Nanobody variants against a bacterial DUF5615 domain-containing protein

Target sequence: MASMSDFIVYLDECLDSDKLIALLKREGWAVISPRDVGTLGRSDANHLEFCAQHGYSLLTADPDDFLALHRQWQAQGRKHSGILAVYAERDLSKNMSDHDIVQAIKKLLASGVPIADQFIVLNHWR

Starting nanobody, numbered sequentially along the chain: QVQLQESGGGLVQAGGSLRLSCAASGSVGIILQMGWYRQAPGKQREFVAISRGELTNYAGSVKGRFTISRDNAKNTVYLQMNSLEPEDTAVYYCNVIYRSSIYWGQGTQVTVSA

A model of the two together, with the target as the first chain:
């Protein structure tokens, strides 16, 4: 039986901002940045491995490399704790704000849709 | 605020053992995660072990030699380090996740001589 307190989000370096961190923490979620844990500057594969080792869900705004890794891991039978992807919109004025990202995660968690082992496009959860 | 104090470091010969402890104090309820990390001179801090609920995991380099355990009544996490090798020489840090935040200890030195 999983609880909401088990959701821990790990920020990709492109999203490591004080504003987003504060909004995520306001929801009661633990938030981990590469600076917090000494992974700053490491490869995307290393970040995903770190997340899998810790049971962290990875939040990224640079999703294509993580999609490729996700597919590679599936082919190898490797498991991770979820990748939450934010894509740039064709119309840049419609890009997800920090608030939009937080609200999308809230909707996702409330839905009961599994996050573990999934690549989830947060834009679809606005 | 959570305060962390590591202890149990020291000098040991290769093949030996050490047991590290990290006690959390302050206004501490249930701690979500407790973990061990290390930093050798000139290297980045690296993951060693974590305990969160049923999840227990280790870095590959220490698996089978190191064991993490917790005493929740004392808000203390332990790292039993067996079959120590010179490459295990580092400052060892504990951390915890409490509520929404991560807290770090100040570290304890482990030196493994050949």
């Amino acid at each position: 039986m999983a609880s909401m307190s088990d959701f821990i989000v790990y920020l990709d370096e492109c999203l490591d901002s004080d504003k987003l961190i504060a909004l995520l923490k306001r929801e009661g979620w633990a938030v981990i940045s590469p600076r917090d844990v000494g992974t700053l500057g490491r490869s995307d594969a290393n970040h995903l491995e770190f997340c899998a080792q810790h049971g962290y869900s990875l939040l990224t705004a640079d999703p294509d490399d993580f999609l490729a890794l996700h597919r590679q891991w599936q082919a190898q039978g490797r498991k991770h704790s979820g990748i939450l992807a934010v894509y740039a919109e064709r119309d840049l004025s419609k890009n997800m704000s920090d608030h939009d990202i937080v609200q999308a995660i809230k909707k996702l968690l409330a839905s009961g849709v599994p996050i573990a082992d999934q690549f989830i496009v947060l834009n679809h959860w606005r | 605020q959570v305060q962390l104090q590591e202890s149990g470091g020291g000098l040991v010969q290769a093949g030996g053992s050490l047991r590290l402890s990290c006690a959390a104090s302050g206004s501490v309820g249930i701690i979500l995660q407790m973990g061990w990390y290390r930093q050798a001179p000139g290297k980045q801090r690296e993951f060693v072990a974590i305990s969160r609920g049923e999840l227990t995991n280790y870095a590959g380099s220490v698996k089978g030699r190191f064991t993490i355990s917790r005493d929740n009544a004392k808000n203390t996490v332990y790292l039993q380090m067996n079959s120590l090798e010179p490459e295990d020489t580092a400052v060892y840090y504990c951390n915890v996740i409490y509520r929404s935040s991560i807290y770090w200890g100040q570290g304890t030195q482990v030196t493994v001589s050949a």

All structures and outcomes here are model predictions, and experiments might show something different.

1. Imagine a binder that differs from the starting design only by Leu55→Met/Ser100→Asn/Ile102→Lys. How does its predicted affinity compare? Result: It is far lower. In the starting design, Leu55 in CDR2 rests on target His54, while in CDR3 Ser100 hydrogen-bonds to the backbone of target Lys25 and Ile102 lies against target Asp36. The variant cannot be placed reliably, so no new contacts are available to explain the loss.

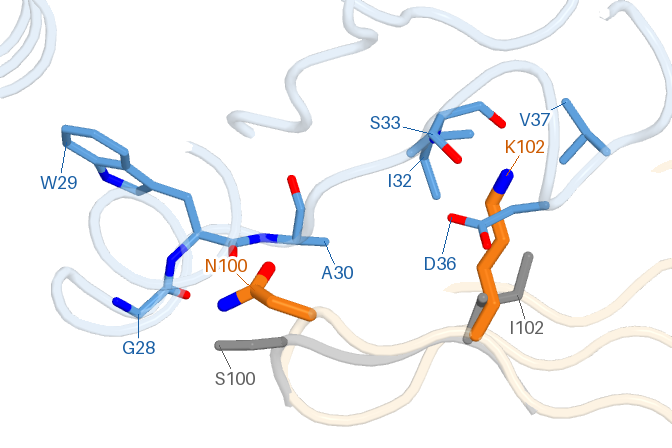
Ser100→Asn/Ile102→Lys is overlaid on the earlier pose near target Trp29, Ile32 and Asp36, with old side chains gray, new ones orange and target residues blue. The close-ups each come from a single predicted structure, whose polar contacts are dashed; the text follows the consensus of the predictions, so the two can differ.

2. Does Asn57→Val/Ser100→Val/Ile102→Asn show enhanced predicted affinity over the starting design? Result: No, it is greatly diminished. Binder Asn57 and Ser100 hydrogen-bond to the target backbone at Gln53 and Lys25, which valine side chains cannot do, and position 102 trades a hydrocarbon for a polar amide. Any of these could matter, but the variant's binding geometry is uncertain.

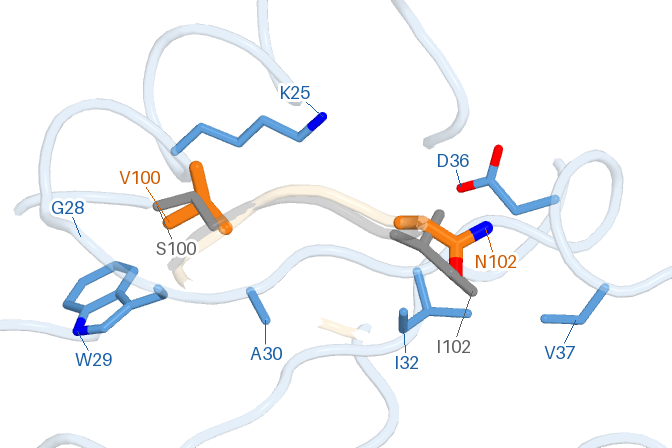
Ser100→Val/Ile102→Asn is overlaid on the earlier pose near target Lys25, Ile32 and Asp36.

3. Is Arg52→His/Leu55→Met/Ser100→Arg expected to increase affinity? Result: No, a large decrease is expected. Arg52 in the binder's CDR2 lies against target Ile8 and hydrogen-bonds to the backbone of target His54 and Gly55. Histidine may be too short to do both jobs, and Arg100 could bring positive charge near target Lys25, though no dependable model of the complex supports either idea.

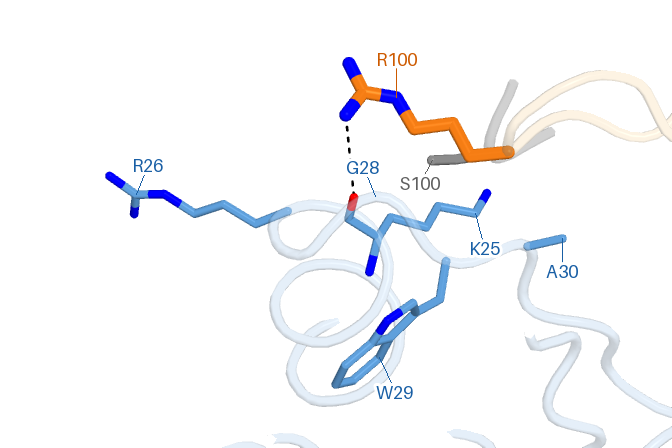
Ser100→Arg is shown with target Lys25, Arg26 and Trp29.

4. What happens to predicted binding when the binder carries Asn57→Arg/Ser100→Asn/Ser101→Glu? Result: It probably deteriorates. The hydrogen bond from binder position 57 moves along the target backbone from Gln53 to Ala52. Asn100 leaves target Lys25 for Gly28, Trp29 and Ala30, bonding to the Ala30 backbone, and Glu101 forms a salt bridge with Lys25. Elsewhere, binder Tyr37 loses its packing against target Phe50, which may help outweigh these gains.

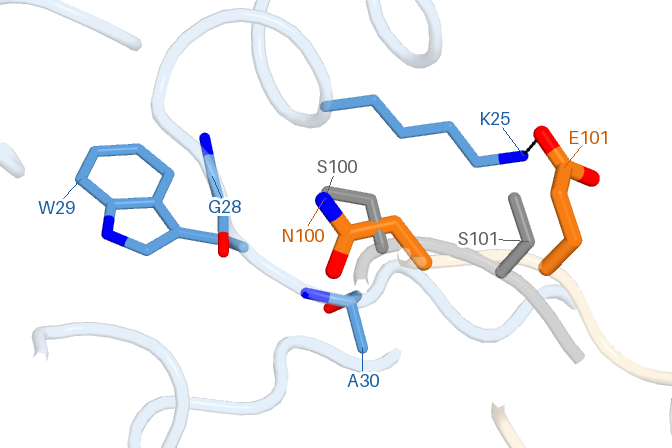
Ser100→Asn/Ser101→Glu is shown with target Lys25, Gly28, Trp29 and Ala30.

5. Is Gln33→Ala/Ile97→Val/Tyr98→Ala predicted to improve on the starting design? Result: No, it is a step backward. Target Tyr56 loses its hydrogen bond to binder Gln33 and its packing against both Gln33 and Ile97, although Val97 still reaches target Ile32. Tyr98 has no stable target contact, but may support the shape of CDR3. Despite some new contacts, binder Arg45, Arg52 and Ser100 also lose hydrogen bonds, so the cause may lie beyond the edited sites.

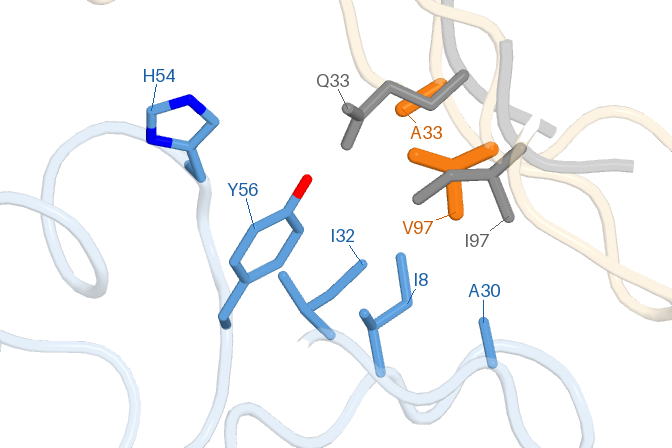
Gln33→Ala/Ile97→Val is shown with target Ile32, His54 and Tyr56.

6. Does Arg52→Asn/Glu54→Thr/Ile97→Val leave the target bound more firmly in the model? Result: No, less firmly. Asn52 only grazes target His54, giving up arginine's backbone hydrogen bonds and its contact with target Ile8. Val97 sits loosely by target Ile32 and Tyr56, and binder position 54 has no lasting contact in either form. New backbone bonds through binder Gln33 and Ser100 apparently fail to compensate.

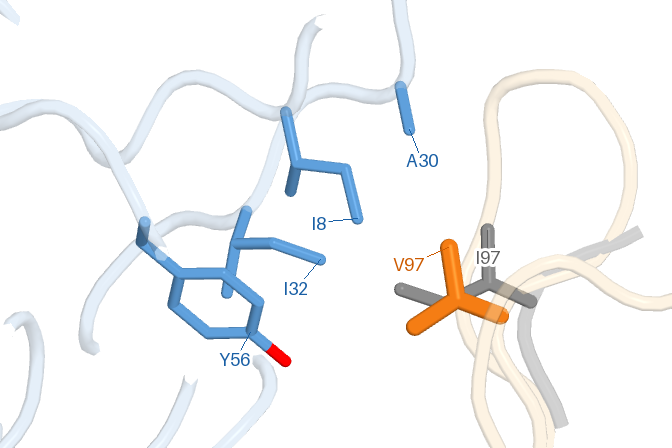
Ile97→Val is shown with target Ile8, Ala30, Ile32 and Tyr56.

7. Suppose the starting design carries Ile50→Arg/Asn57→Gly/Ser100→Ala. How does its computed affinity compare? Result: It is far lower. A long, charged side chain replaces Ile50, which rests against target His54, and the side chains that bond to the target backbone at Gln53 and Lys25 are removed. These are plausible costs, but the model settles on no trustworthy arrangement.

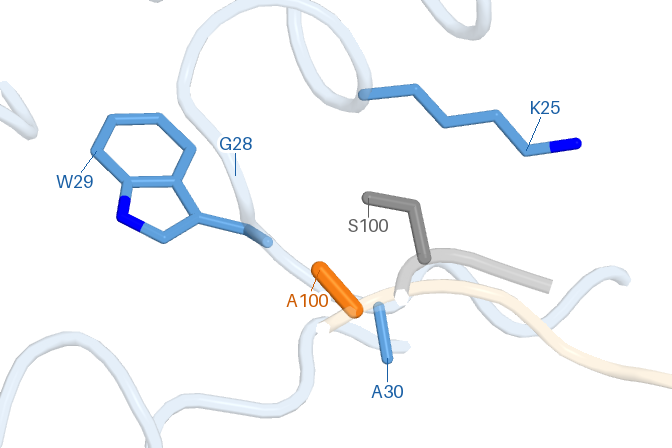
Ser100→Ala is shown with target Lys25, Gly28 and Trp29.

8. Does Ile97→Val/Arg99→Gly/Ser100→Thr show enhanced predicted affinity over the starting design? Result: Yes, and it becomes the best design so far, with all three edits carried forward. Where Ser100 engages target Lys25, Thr100 nestles against Lys25, Gly28 and Trp29, and its backbone hydrogen-bonds to that of target Val31. Binder Arg52 also gains a bond to the backbone of target Asp6. Threonine's extra methyl group and preference for extended conformations may suit this strand edge. Val97 and Gly99 touch the target only lightly, but could contribute by letting the loop settle.

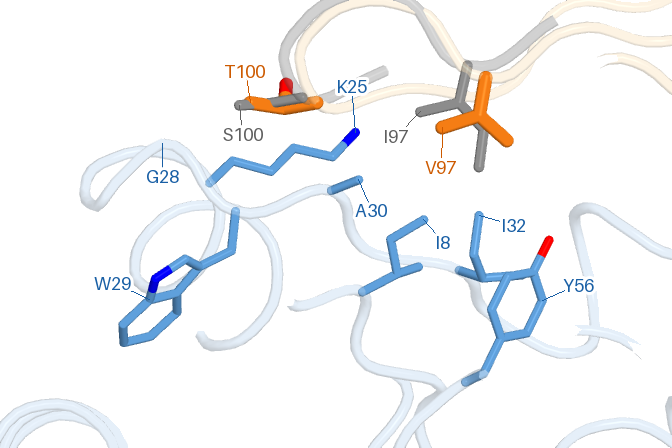
Ile97→Val/Ser100→Thr is shown with target Lys25, Gly28, Trp29 and Ile32.

9. Is Thr100→Ser/Ser101→Asp/Ile102→Leu expected to increase affinity over the best design so far? Result: No, a decrease is expected. Ser100 still touches target Lys25 but loses Gly28, Trp29 and the backbone pairing with Val31. Asp101 turns a hydrogen bond to target Lys25 into a salt bridge, and Leu102 keeps isoleucine's contacts with target Ile32 and Asp36. The visible losses point toward position 100, although the variant does not isolate it.

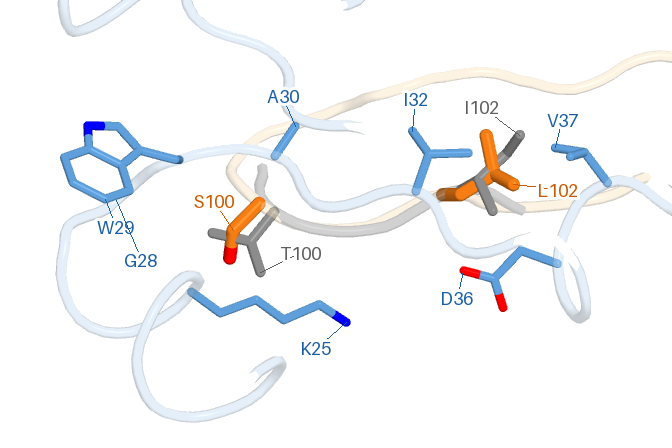
Thr100→Ser/Ile102→Leu is shown with target Lys25, Trp29, Ile32 and Asp36.

10. What happens to modelled binding with Arg52→Lys/Ser101→Arg/Ile102→Phe? Result: It probably deteriorates sharply. Lys52 retains contact with target Asp6 and Ile8 but drops the backbone bonds to His54 and Gly55, perhaps because its amine cannot span what arginine's broad guanidinium group does. Arg101 replaces a hydrogen bond to target Lys25 with a nearby like charge. Phe102 exchanges target Asp36 for Val37, and binder Thr100 loses its pairing with target Val31.

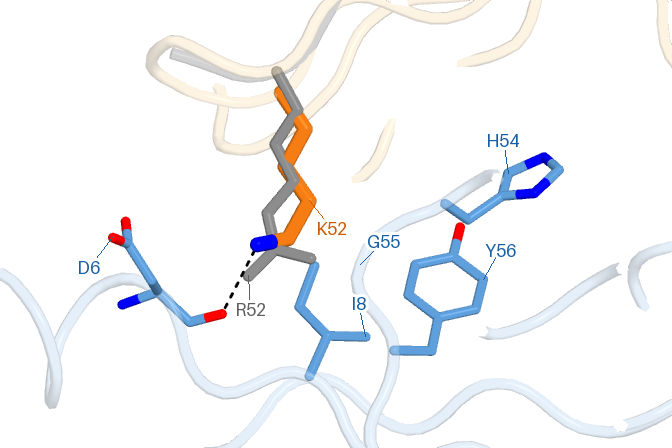
Arg52→Lys is shown with target Asp6, Ile8, His54 and Gly55.

11. Is Ile30→Arg/Gln33→Ala/Ile102→Leu predicted to improve on the best design so far? Result: Yes, it is an improvement, and these edits join Ile97→Val/Arg99→Gly/Ser100→Thr. In CDR1, Ile30 has no stable target contact, whereas Arg30 forms a salt bridge with target Asp6. Ala33 gives up target Tyr56, and Leu102 keeps target Ile32 but leaves Asp36. Binder Asn57 gains packing against target Gln53, while binder Arg52 loses its bond to target His54. The charge pair is a plausible source of the gain, though it is not tested alone.

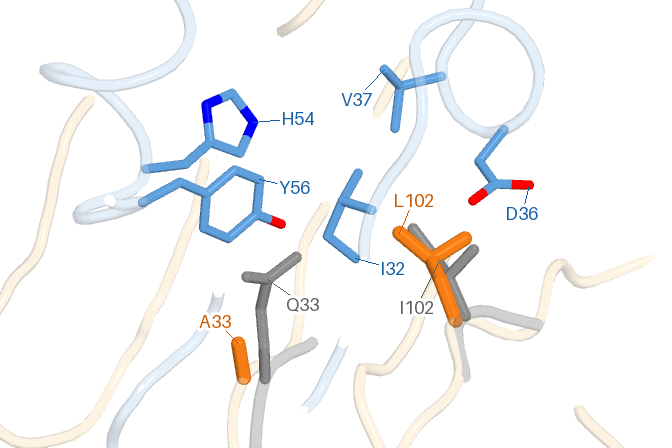
Gln33→Ala/Ile102→Leu is shown with target Ile32, Asp36 and Tyr56.

12. Is Val28→Ile/Thr56→Ile/Leu102→Pro computed to hold the target more firmly than the best design so far? Result: No, about as firmly, and the edits are not kept. Binder positions 28 and 56 make no persistent contact before or after. Pro102 preserves leucine's contact with target Ile32 and adds Asp36, suggesting that a compact nonpolar ring is acceptable here.

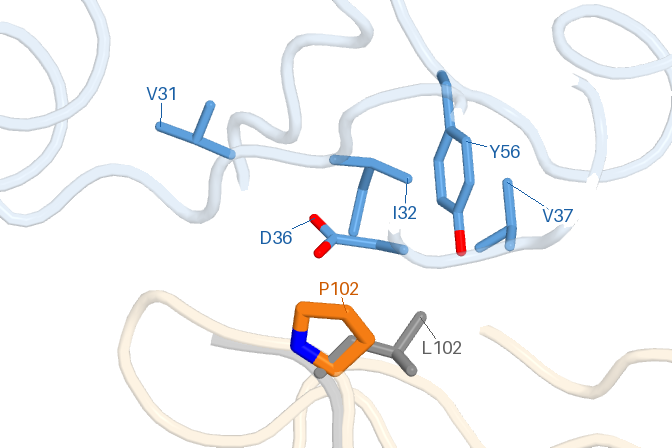
Leu102→Pro is shown with target Ile32, Asp36 and Val37.

13. Imagine adding Thr56→Ile/Ser101→Asp/Leu102→Pro to the best design so far. How does predicted affinity compare? Result: It is roughly unchanged, and the variant is set aside. Ile56 again stays clear of the target, and Pro102 meets target Ile32 and Asp36. Asp101 makes a salt bridge with target Lys25 in place of serine's hydrogen bond. The cost of pulling water away from the charges may cancel their attraction.

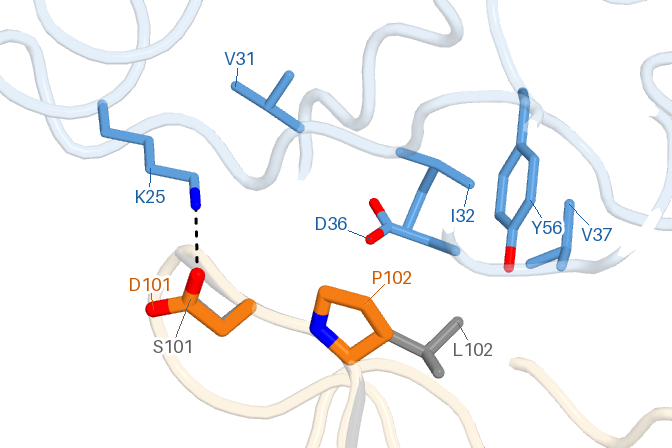
Ser101→Asp/Leu102→Pro is shown with target Lys25, Ile32 and Asp36.

14. Does Arg52→Gly/Leu55→Phe/Leu102→Arg show enhanced computed affinity? Result: No, it is greatly diminished. Glycine removes the side chain that reaches target Asp6, Ile8 and Gly55. Phenylalanine adds bulk where Leu55 meets target His54, and arginine brings charge where Leu102 meets the nonpolar target Ile32. With no reliable placement of the variant, these remain possible explanations only.

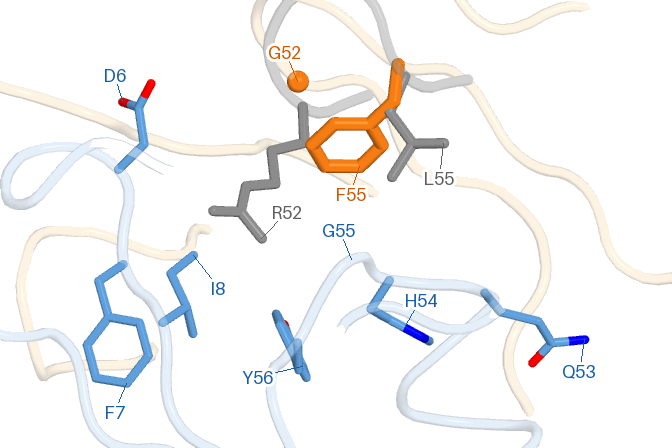
Arg52→Gly/Leu55→Phe is overlaid on the earlier pose near target Asp6, Ile8 and His54.

15. Is Arg52→Asn/Thr100→Met/Leu102→Phe expected to increase affinity? Result: No, a large decrease is expected. Asn52 bonds to the target backbone at His54 and Gly55 but no longer reaches Asp6 or Ile8. Met100 keeps threonine's contacts, and Phe102 adds target Val37. Despite some gains elsewhere, binder Tyr37 parts from target Phe50 and binder Arg45 loses its bond to target Arg42. These mixed changes only partly explain so large a drop.

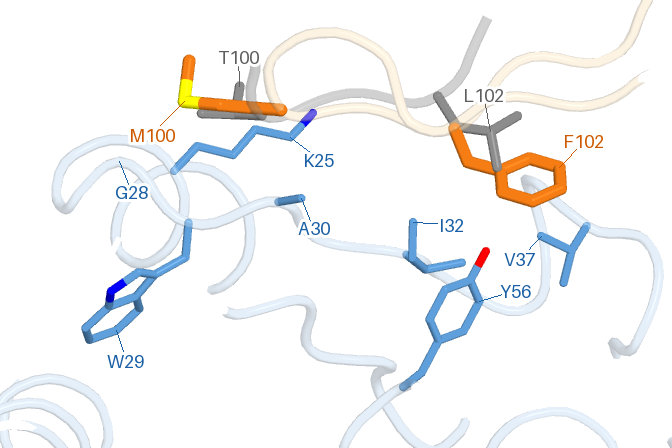
Thr100→Met/Leu102→Phe is shown with target Lys25, Trp29, Ile32 and Val37.

16. What happens to predicted binding with Arg52→Asn/Gly99→Leu/Leu102→Lys? Result: It probably deteriorates severely. The edits shorten the side chain that spans target Asp6, Ile8 and Gly55, and put a charge on the partner of target Ile32. Gly99 only brushes target Ala30, but leucine there could restrict the loop. The modelled complex is too uncertain to reveal new contacts.

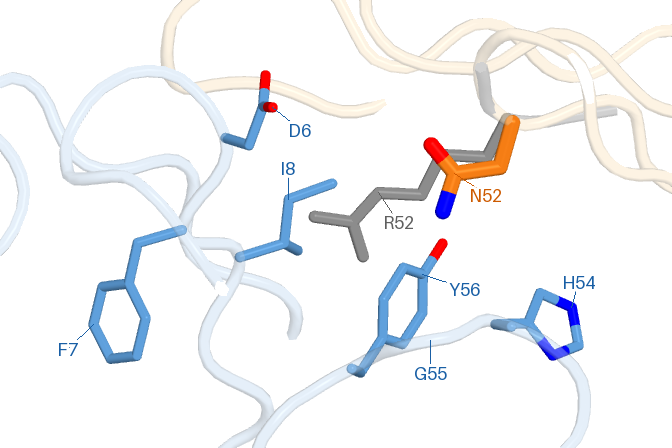
Arg52→Asn is overlaid on the earlier pose near target Asp6, Ile8 and Gly55.

17. Is Ile50→Thr/Arg52→Lys/Leu102→Tyr predicted to be an improvement? Result: No, it is a step backward. Thr50 touches target Gln53 as well as His54, and Tyr102 spreads from target Ile32 onto Asp36 and Val37. Lys52 keeps target Asp6 and Ile8 but touches Gly55 without a hydrogen bond. The framework contacts from Tyr37 to target Phe50 and from Arg45 to target Arg42 disappear, so wider local packing may come at the expense of overall fit.

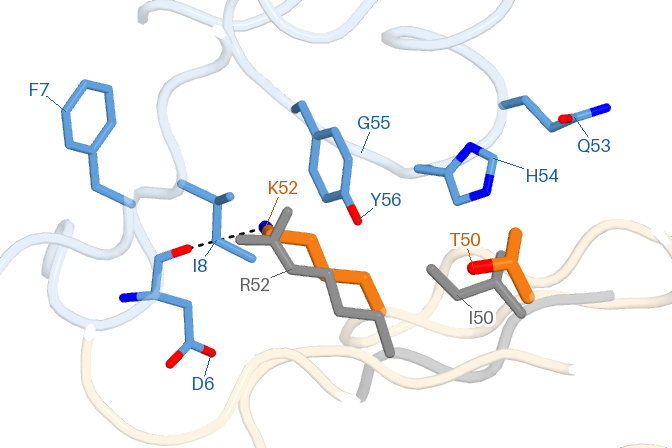
Ile50→Thr/Arg52→Lys is shown with target Asp6, Gln53, His54 and Gly55.

18. Does Ile50→Arg/Arg52→Gln/Val97→Thr leave the target bound more firmly in the model? Result: No, far less firmly. The nonpolar partners of target His54 and Ile8, binder Ile50 and Val97, become charged and polar respectively. Glutamine also lacks the reach that Arg52 uses to link target Asp6 and Gly55. No convincing bound structure emerges to separate these possibilities.

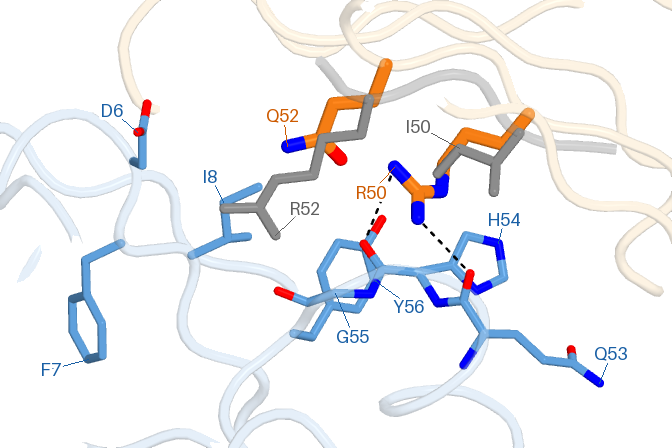
Ile50→Arg/Arg52→Gln is shown with target Asp6, Ile8, His54 and Gly55.

19. Suppose the best design so far carries Arg30→Glu/Arg52→Gly/Leu102→Phe. How does its predicted affinity compare? Result: It is far lower. Glu30 has the same charge as target Asp6 and loses the salt bridge, while Gly52 keeps none of arginine's contacts, so Asp6 loses both partners. Phe102 touches target Ile32 and Val37, but the binder shifts, losing its Arg45 bond to target Arg42 and its Asn57 packing against target Gln53.

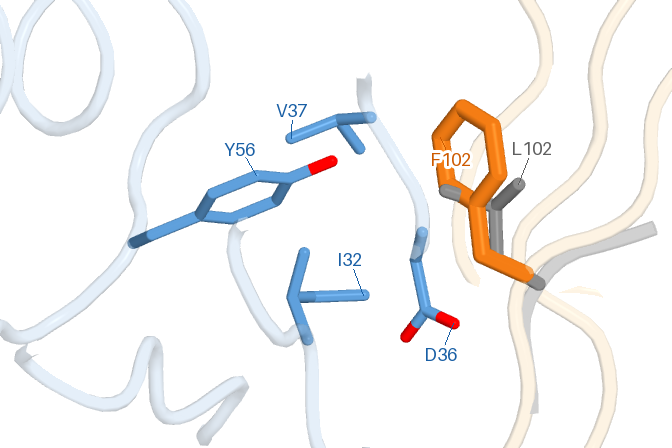
Leu102→Phe is shown with target Ile32, Asp36 and Val37.

The best design overall is variant 11, which carries Ile30→Arg/Gln33→Ala/Ile97→Val/Arg99→Gly/Ser100→Thr/Ile102→Leu. It is predicted to bind far better than the starting design, and its interface is modelled with confidence.

Final sequence: QVQLQESGGGLVQAGGSLRLSCAASGSVGRILAMGWYRQAPGKQREFVAISRGELTNYAGSVKGRFTISRDNAKNTVYLQMNSLEPEDTAVYYCNVVYGTSLYWGQGTQVTVSA

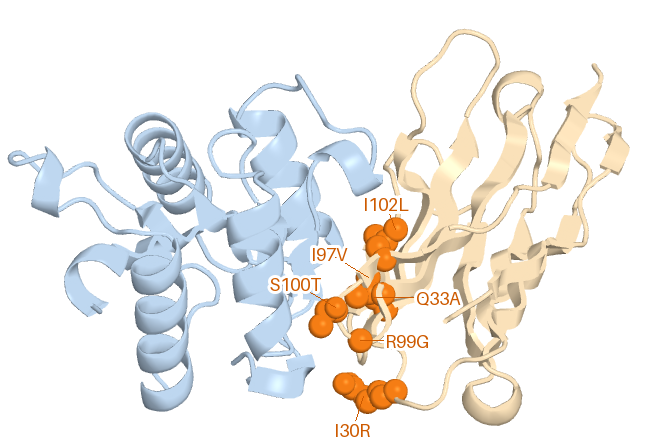
The final complex has the target in pale blue, the binder in pale orange and side chains that differ from the start as orange spheres.

The predictions favor a binder that holds the target's exposed backbone and covers the nonpolar side chains beside it. Because edits come in groups, each preference is an inference. The most consistent is for Arg52, which bonds to the target backbone at Asp6 and Gly55 while lying against Ile8: every variant that replaces it fares worse, even with lysine. Also favored are a positive charge at binder position 30 for target Asp6, and threonine at 100, which fits against target Lys25, Gly28 and Trp29 and pairs with the Val31 backbone.

Around these, the predictions favor modest nonpolar side chains: Leu32 and Val97 on target Ile8, Ile50 and Leu55 on target His54, and leucine, isoleucine or proline at 102 on target Ile32. The small polar Asn57 and Ser101 supply hydrogen bonds to target Gln53 and Lys25. The framework carries part of the interface too, with Tyr37 on target Phe50 and His54, Phe47 on target Gln53 and His54, the Arg45 backbone on target Arg42, and Trp104 on target Asp36 and Val37.

In the binder, the predictions argue against arginine at 50 or 101, glutamate at 30, and lysine, arginine or asparagine at 102. Aromatic residues at 102 also appear only in poorer variants, though always alongside the loss of Arg52. An acidic residue at 101 forms a salt bridge, yet no variant carrying one is predicted to bind better, so an added contact is best judged together with what the rest of the interface gives up.